# Mutating a minibinder against the Tse2 toxin domain

The starting design is a helical minibinder of 87 residues, and it has no well-defined way of sitting on its target, a Tse2 ADP-ribosyltransferase toxin domain-containing protein from Gammaproteobacteria.

Target sequence: MLTSAEIFISDYTELFLDLYRFGNASSPRFDHIRPMKDAIIQNRNGIKYILADGNGISAFSSVPSGKKGTWKLPKGTPLPQGVKLVIDKRPGRENHYMLAPNVTMKLSEFHALMDQVREHAQRIS

Starting binder: SEEEEVVYEIYAMQMGRGGNRNPEKLREYLSANGFKSIREYLKYLKDLLKETIKEYEEDEDGEDEEDKEFVAKLKSKLKKAEKVLKQ

All structures and changes in binding here are computational predictions, unconfirmed by measurement. Each mutant is built from and compared with the current lead, initially the starting design. Residues belong to the binder unless assigned to the target.

## G18F and K25I

There is reason to expect that G18F with K25I leaves binding about the same. A loop glycine and a helix 2 lysine become hydrophobic, but the binder still cannot be placed reliably, and neither mutation is kept.

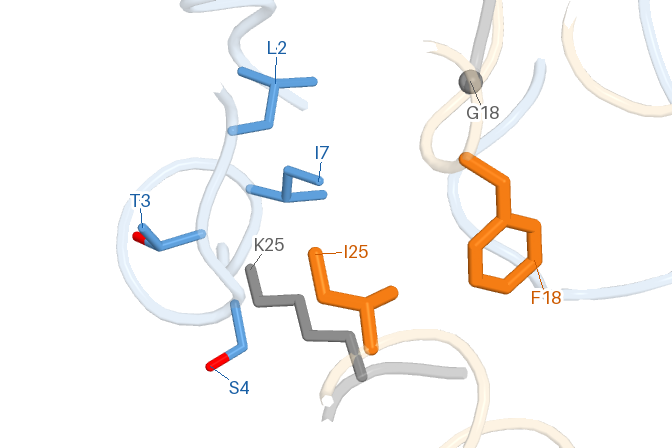
K25I and G18F near target L2, T3, S4 and I7, with the old binder laid onto the new pose, old side chains gray, new ones orange and target residues blue. Here and below, any dashes link polar atoms that lie close in one sampled model; only those that persist from model to model count as bonds in the text.

## L26Y and D67Q

For L26Y with D67Q, the predicted verdict is an equivalent binder. Adding a ring to helix 2 and removing a charge from helix 4 leaves the docking unresolved, so the starting design stays.

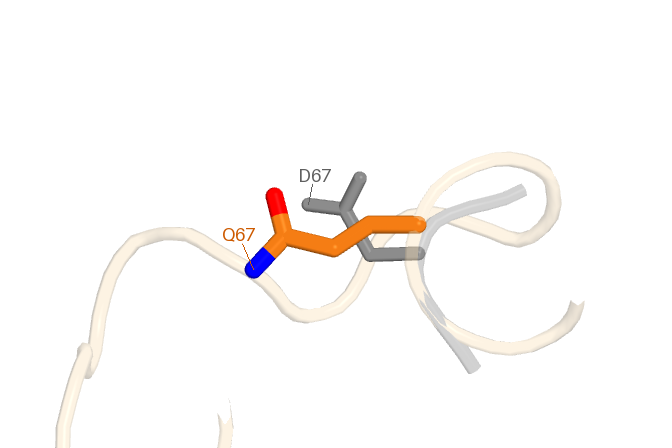
D67Q, with the old binder laid onto the new pose and no target residue near enough to draw.

## M15E and L74M

Modelling M15E with L74M suggests essentially unchanged binding. This mutant does find a pose. In helix 1, E15 lies against target K37 and forms a main-chain hydrogen bond with it, while M74 in helix 4 meets target M36. These contacts bring no clear advantage, and the pair is dropped.

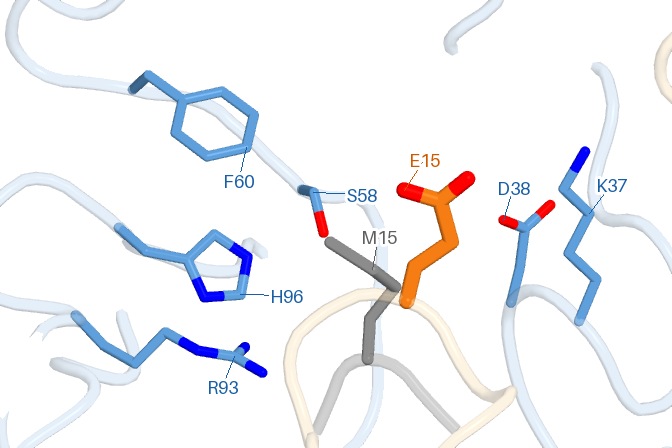
M15E with target K37, D38, S58, F60, R93 and H96.

## I10L, Q14Y, Y29W and L48W

Together, I10L, Q14Y, Y29W and L48W are expected to weaken binding. They add aromatic bulk across helices 1 to 3. Neither this mutant nor the current lead docks convincingly, so contacts cannot explain the loss.

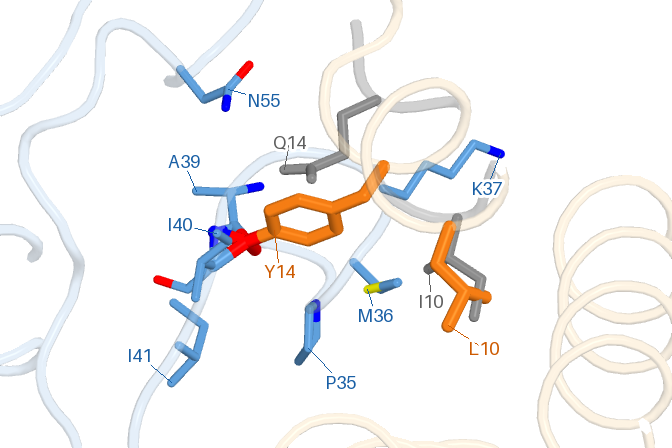
Q14Y and I10L with target residues including P35, M36, K37 and I40.

## G18Y, N20G, K25Q and L49I

The computed verdict on G18Y, N20G, K25Q and L49I is little change. A pose emerges, with loop residues Y18 and G20 grazing target T3, Q25 hydrogen-bonding to that residue's backbone, and I49 in helix 3 resting on target M36. The starting design nevertheless remains the current lead.

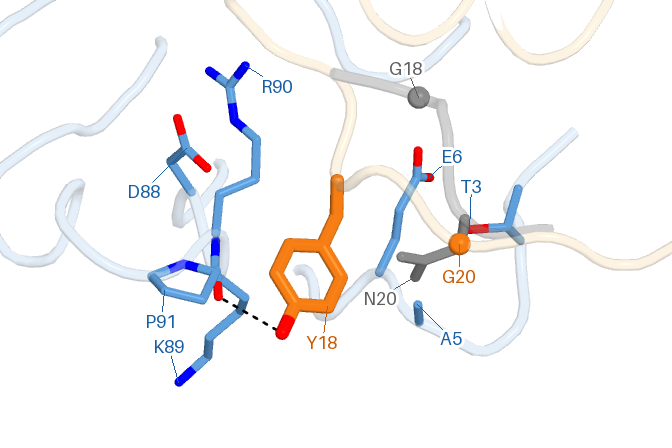
G18Y and N20G near target T3, A5, E6 and D88 to P91, with the old binder superposed on the new pose.

## F70Y

Modelling F70Y suggests poorer binding. It adds only a hydroxyl to a helix 4 ring. Burying an unpaired hydroxyl can be costly, but without a dependable pose that explanation is a guess.

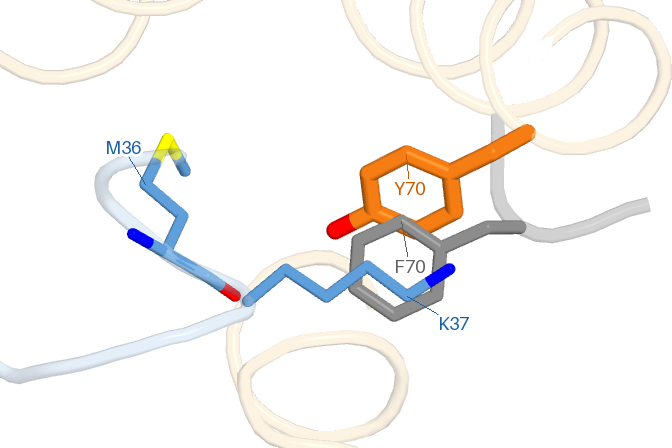
F70Y beside target M36 and K37.

## G18S and Y56W

G18S with Y56W is expected to make binding neither stronger nor weaker. A small polar loop residue and a larger ring in helix 3 leave the placement uncertain, and both are set aside.

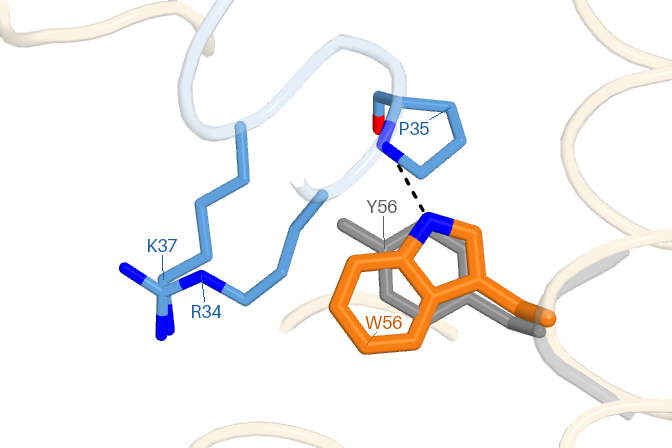
Y56W near target R34, P35 and K37, with the old binder laid onto the new pose.

## M15L, R17Q, G18P and E55M

For M15L, R17Q, G18P and E55M, the prediction is a greatly improved binder, which becomes the current lead. It now has a defined pose. M55 in helix 3 nestles against target P35, I41 and K48, where a proline ring, a branched side chain and a lysine's aliphatic stem plausibly suit methionine better than glutamate.

L15 in helix 1 lies against target D38 and N55. In the loop, Q17 brushes target R90 and R93, which might have repelled the old arginine. P18 makes no lasting contact, though it may stiffen the loop. The mutations arrive together, so none can claim the gain alone.

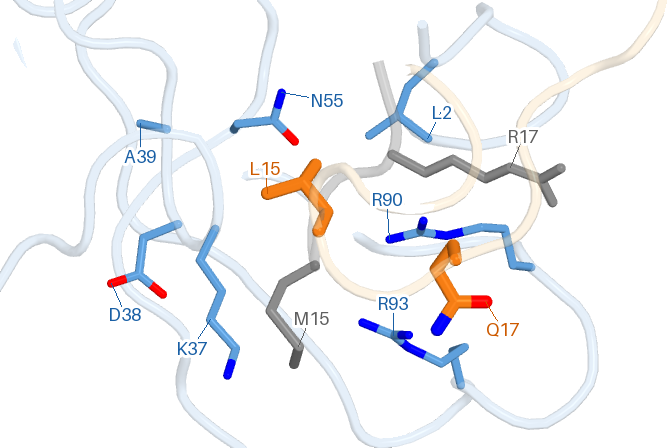
M15L and R17Q with target residues including D38, N55, R90 and R93.

## Y11V, L15W, Y56F and E66T

Calculations on Y11V, L15W, Y56F and E66T suggest poorer binding. In helix 1, V11 scarcely reaches target M1, where tyrosine rested, and W15 trades target D38 and N55 for M1 and L2. F56 still covers target R34 and P35 but, lacking the hydroxyl, loses the hydrogen bond to the proline's backbone. T66 in helix 4 gives up salt bridges to target R34 and K37. Any of these could contribute.

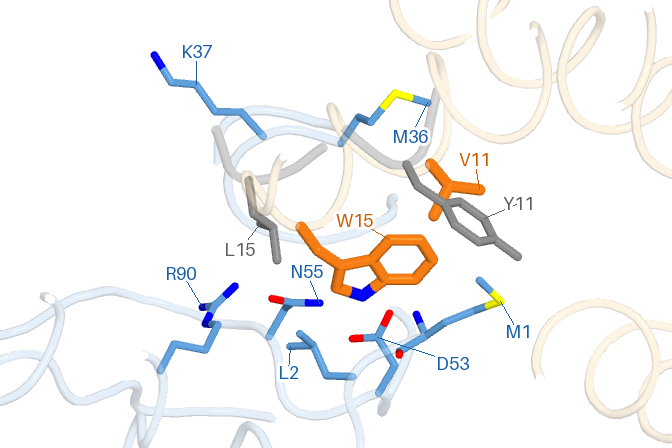
L15W and Y11V with target residues including M1, L2 and N55.

## T52L and Y56V

There is reason to expect much weaker binding from T52L with Y56V. In the current lead, these helix 3 residues cover target R34 to M36, and the mutant loses its defined pose altogether. Leucine may crowd the space that threonine fills, while valine has neither tyrosine's reach nor its hydroxyl.

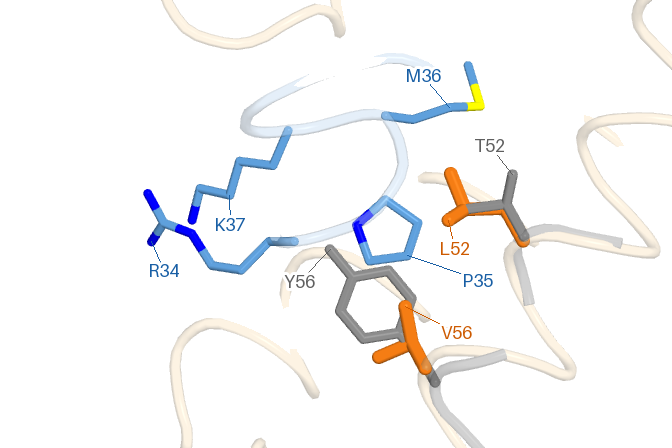
T52L and Y56V near target R34, P35, M36 and K37, with the mutant laid onto the earlier pose.

## L49T and T52S

The predicted verdict on L49T with T52S is an improved binder, and it becomes the current lead. Both helix 3 side chains shrink. T49 only skims target M36, where leucine packed, and S52 keeps target M36 while releasing P35.

Elsewhere, loop residue D64 gains a salt bridge to target R29, and D67 in helix 4 a hydrogen bond to target H32. Less bulk may let this end of the binder settle against its polar partners.

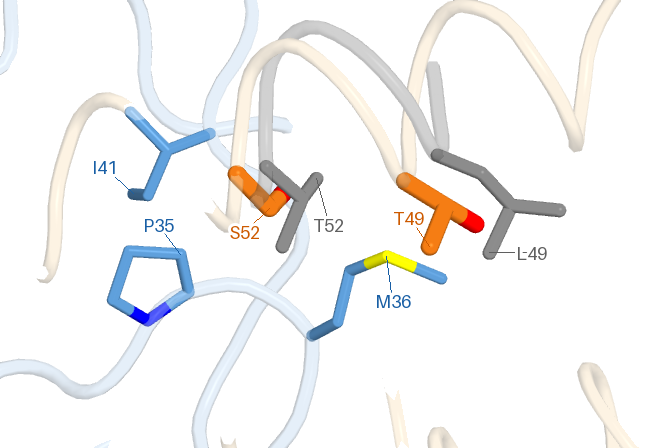
T52S and L49T with target P35, M36 and I41.

## Y56N and D59Q

Modelling Y56N with D59Q points to poorer binding. N56 hydrogen-bonds to target R34, and Q59 in the loop now leans on the same arginine, but tyrosine's hold on target P35 is gone. The binder shifts: helix 1 gains contacts with target M36, while Y44, L48 and S52 lose target Q42, I40 and M36, respectively. Y56 may therefore help position helix 3 as a whole.

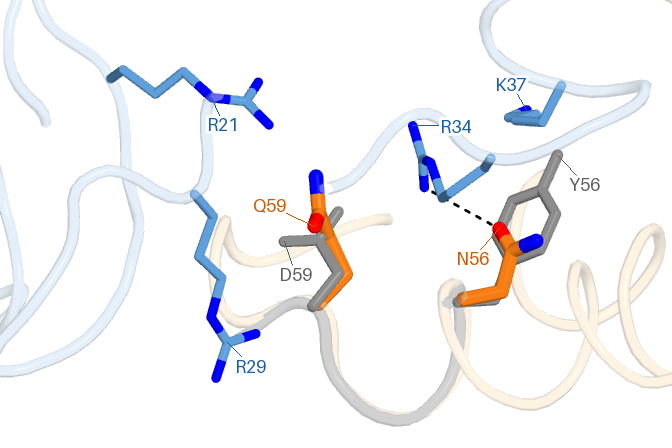
Y56N and D59Q near target R21, R29, R34 and K37, with the old binder superposed on the new pose.

## I10T, E51T, M55L and F70L

I10T, E51T, M55L and F70L together are expected to weaken binding. T10 loses a glancing contact with target M36, T51 engages target N43 more fully, and L55 keeps methionine's partners. L70 retains target K37 but exchanges M36 for R34, and in the shifted pose Y11 reaches target M36. Losing the phenyl ring there may matter, although its effect is not isolated.

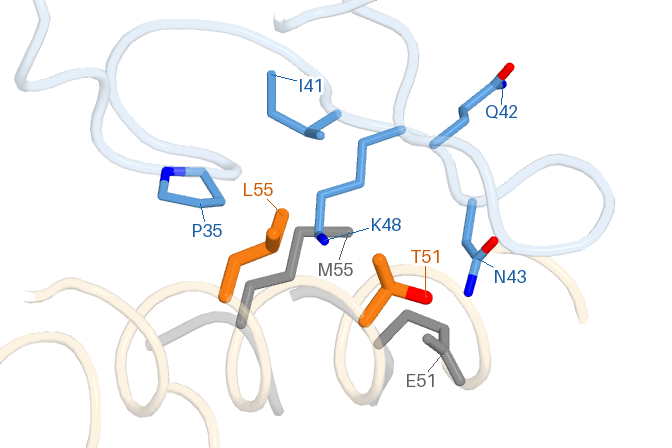
M55L and E51T with target P35, I41, Q42, N43 and K48.

## G19V

For G19V, the computed verdict is an improved binder, making it the current lead. Neither glycine nor valine at this loop position holds a contact with the target, so the effect looks indirect. The pose shifts, Y11 gains target L2, and Q14 settles on target M36 and hydrogen-bonds to its backbone. Valine allows fewer backbone conformations than glycine, which may help orient helix 1.

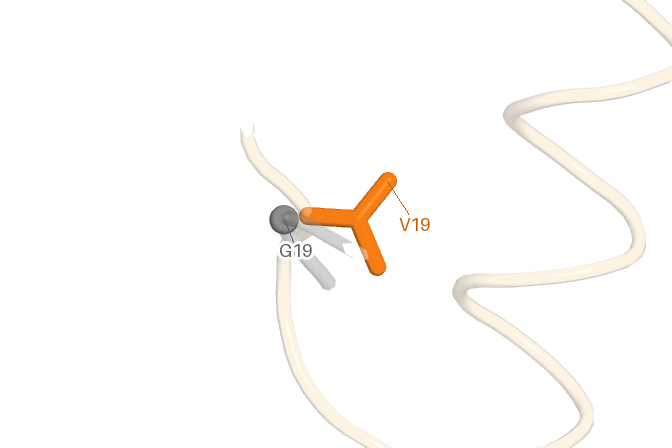
G19V, with no target residue close enough to draw.

## G16K

Modelling G16K suggests far poorer binding. Both residues merely graze target K37, but the pose changes. Q14 loses its hydrogen bond to the target M36 backbone, and L15 lets go of target R90 and R93. New contacts from Q14 to target I40 and E66 to target K37 do not compensate. The loop may need backbone angles that favor glycine, or the added charge may be unwelcome beside a target lysine.

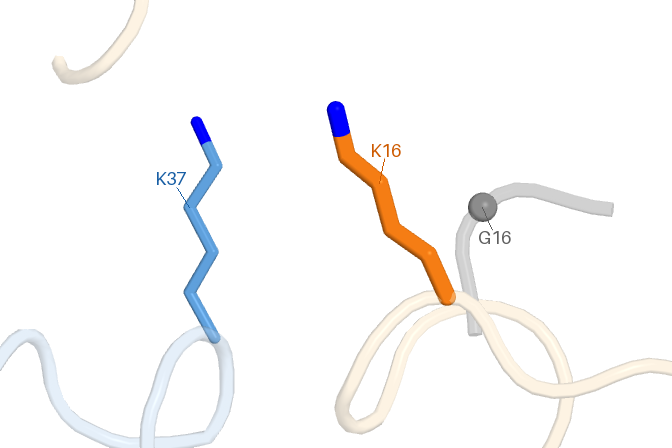
G16K beside target K37, with the old binder laid onto the new pose.

## Y11G, Q17R, E51D and M55A

Y11G, Q17R, E51D and M55A are expected to weaken binding greatly. G11 forfeits tyrosine's packing along target M1 to T3 and its hydrogen bond to target E6. A55 hardly reaches target P35 and abandons I41 and K48.

R17 hydrogen-bonds to target N55 but brings positive charge against target R90, while position 51 stays marginal. The binder moves, and Q14 and L15 lose their earlier hydrogen bonds as L15 relocates to target M36, K37 and D38. Lost packing and charge repulsion are both plausible causes.

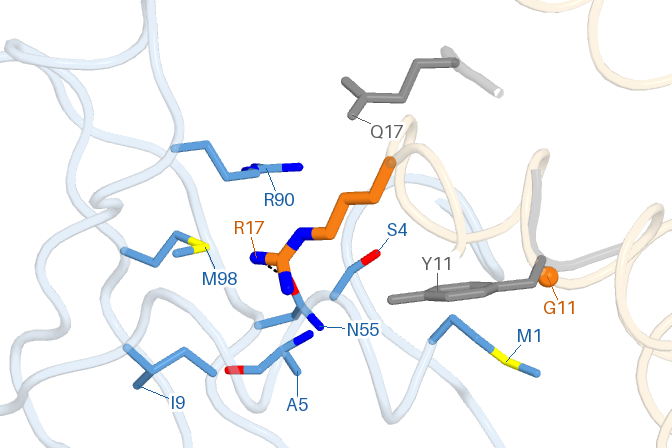
Q17R and Y11G near target residues including M1, N55 and R90, with the old binder superposed on the new pose.

## The final design: M15L, R17Q, G18P, G19V, L49T, T52S and E55M

The best design is the G19V mutant, carrying all the mutations kept before it. It has a confidently modelled interface and is predicted to bind far better than the starting design.

Final binder: SEEEEVVYEIYAMQLGQPVNRNPEKLREYLSANGFKSIREYLKYLKDLTKESIKMYEEDEDGEDEEDKEFVAKLKSKLKKAEKVLKQ

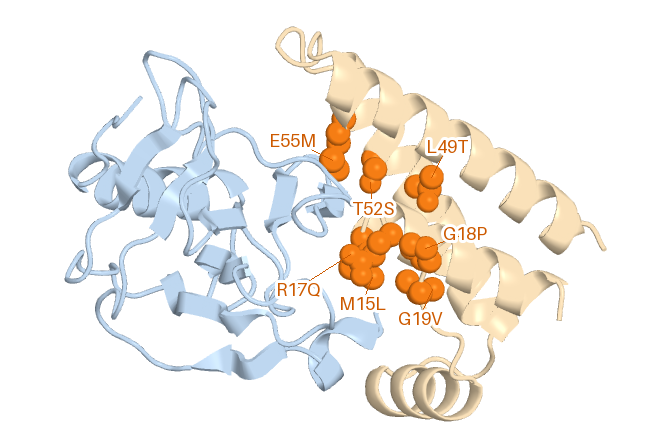
The final complex, with the target pale blue, the binder pale orange and side chains that differ from the start as orange spheres.

## What this target wants

The predictions favor a largely hydrophobic cradle around target P35 and M36. Q14, L48, S52, F70 and L74 surround the methionine. Position 55 offers a long nonpolar side chain to target P35, I41 and K48, and tyrosine at 56 supplies both a ring for packing and a hydroxyl for the target backbone. Small residues at 49 and 52 are favored as a pair.

Around this center, Y11, L26, Y29 and Y41 give the target's N terminus an aromatic and aliphatic surface, L15 holds target R90 and R93, and acidic D64 and D67 meet target R29 and H32. The loop after helix 1 matters despite little direct contact: single mutations favor glycine over lysine at 16 and valine over glycine at 19.

The models argue against lysine at 16 and, in the starting design, tyrosine at 70. With less certainty, because the mutations come in groups, they also discourage trimming Y11, M55, Y56 or F70, enlarging position 52, and placing arginine at 17 beside the target's own arginines.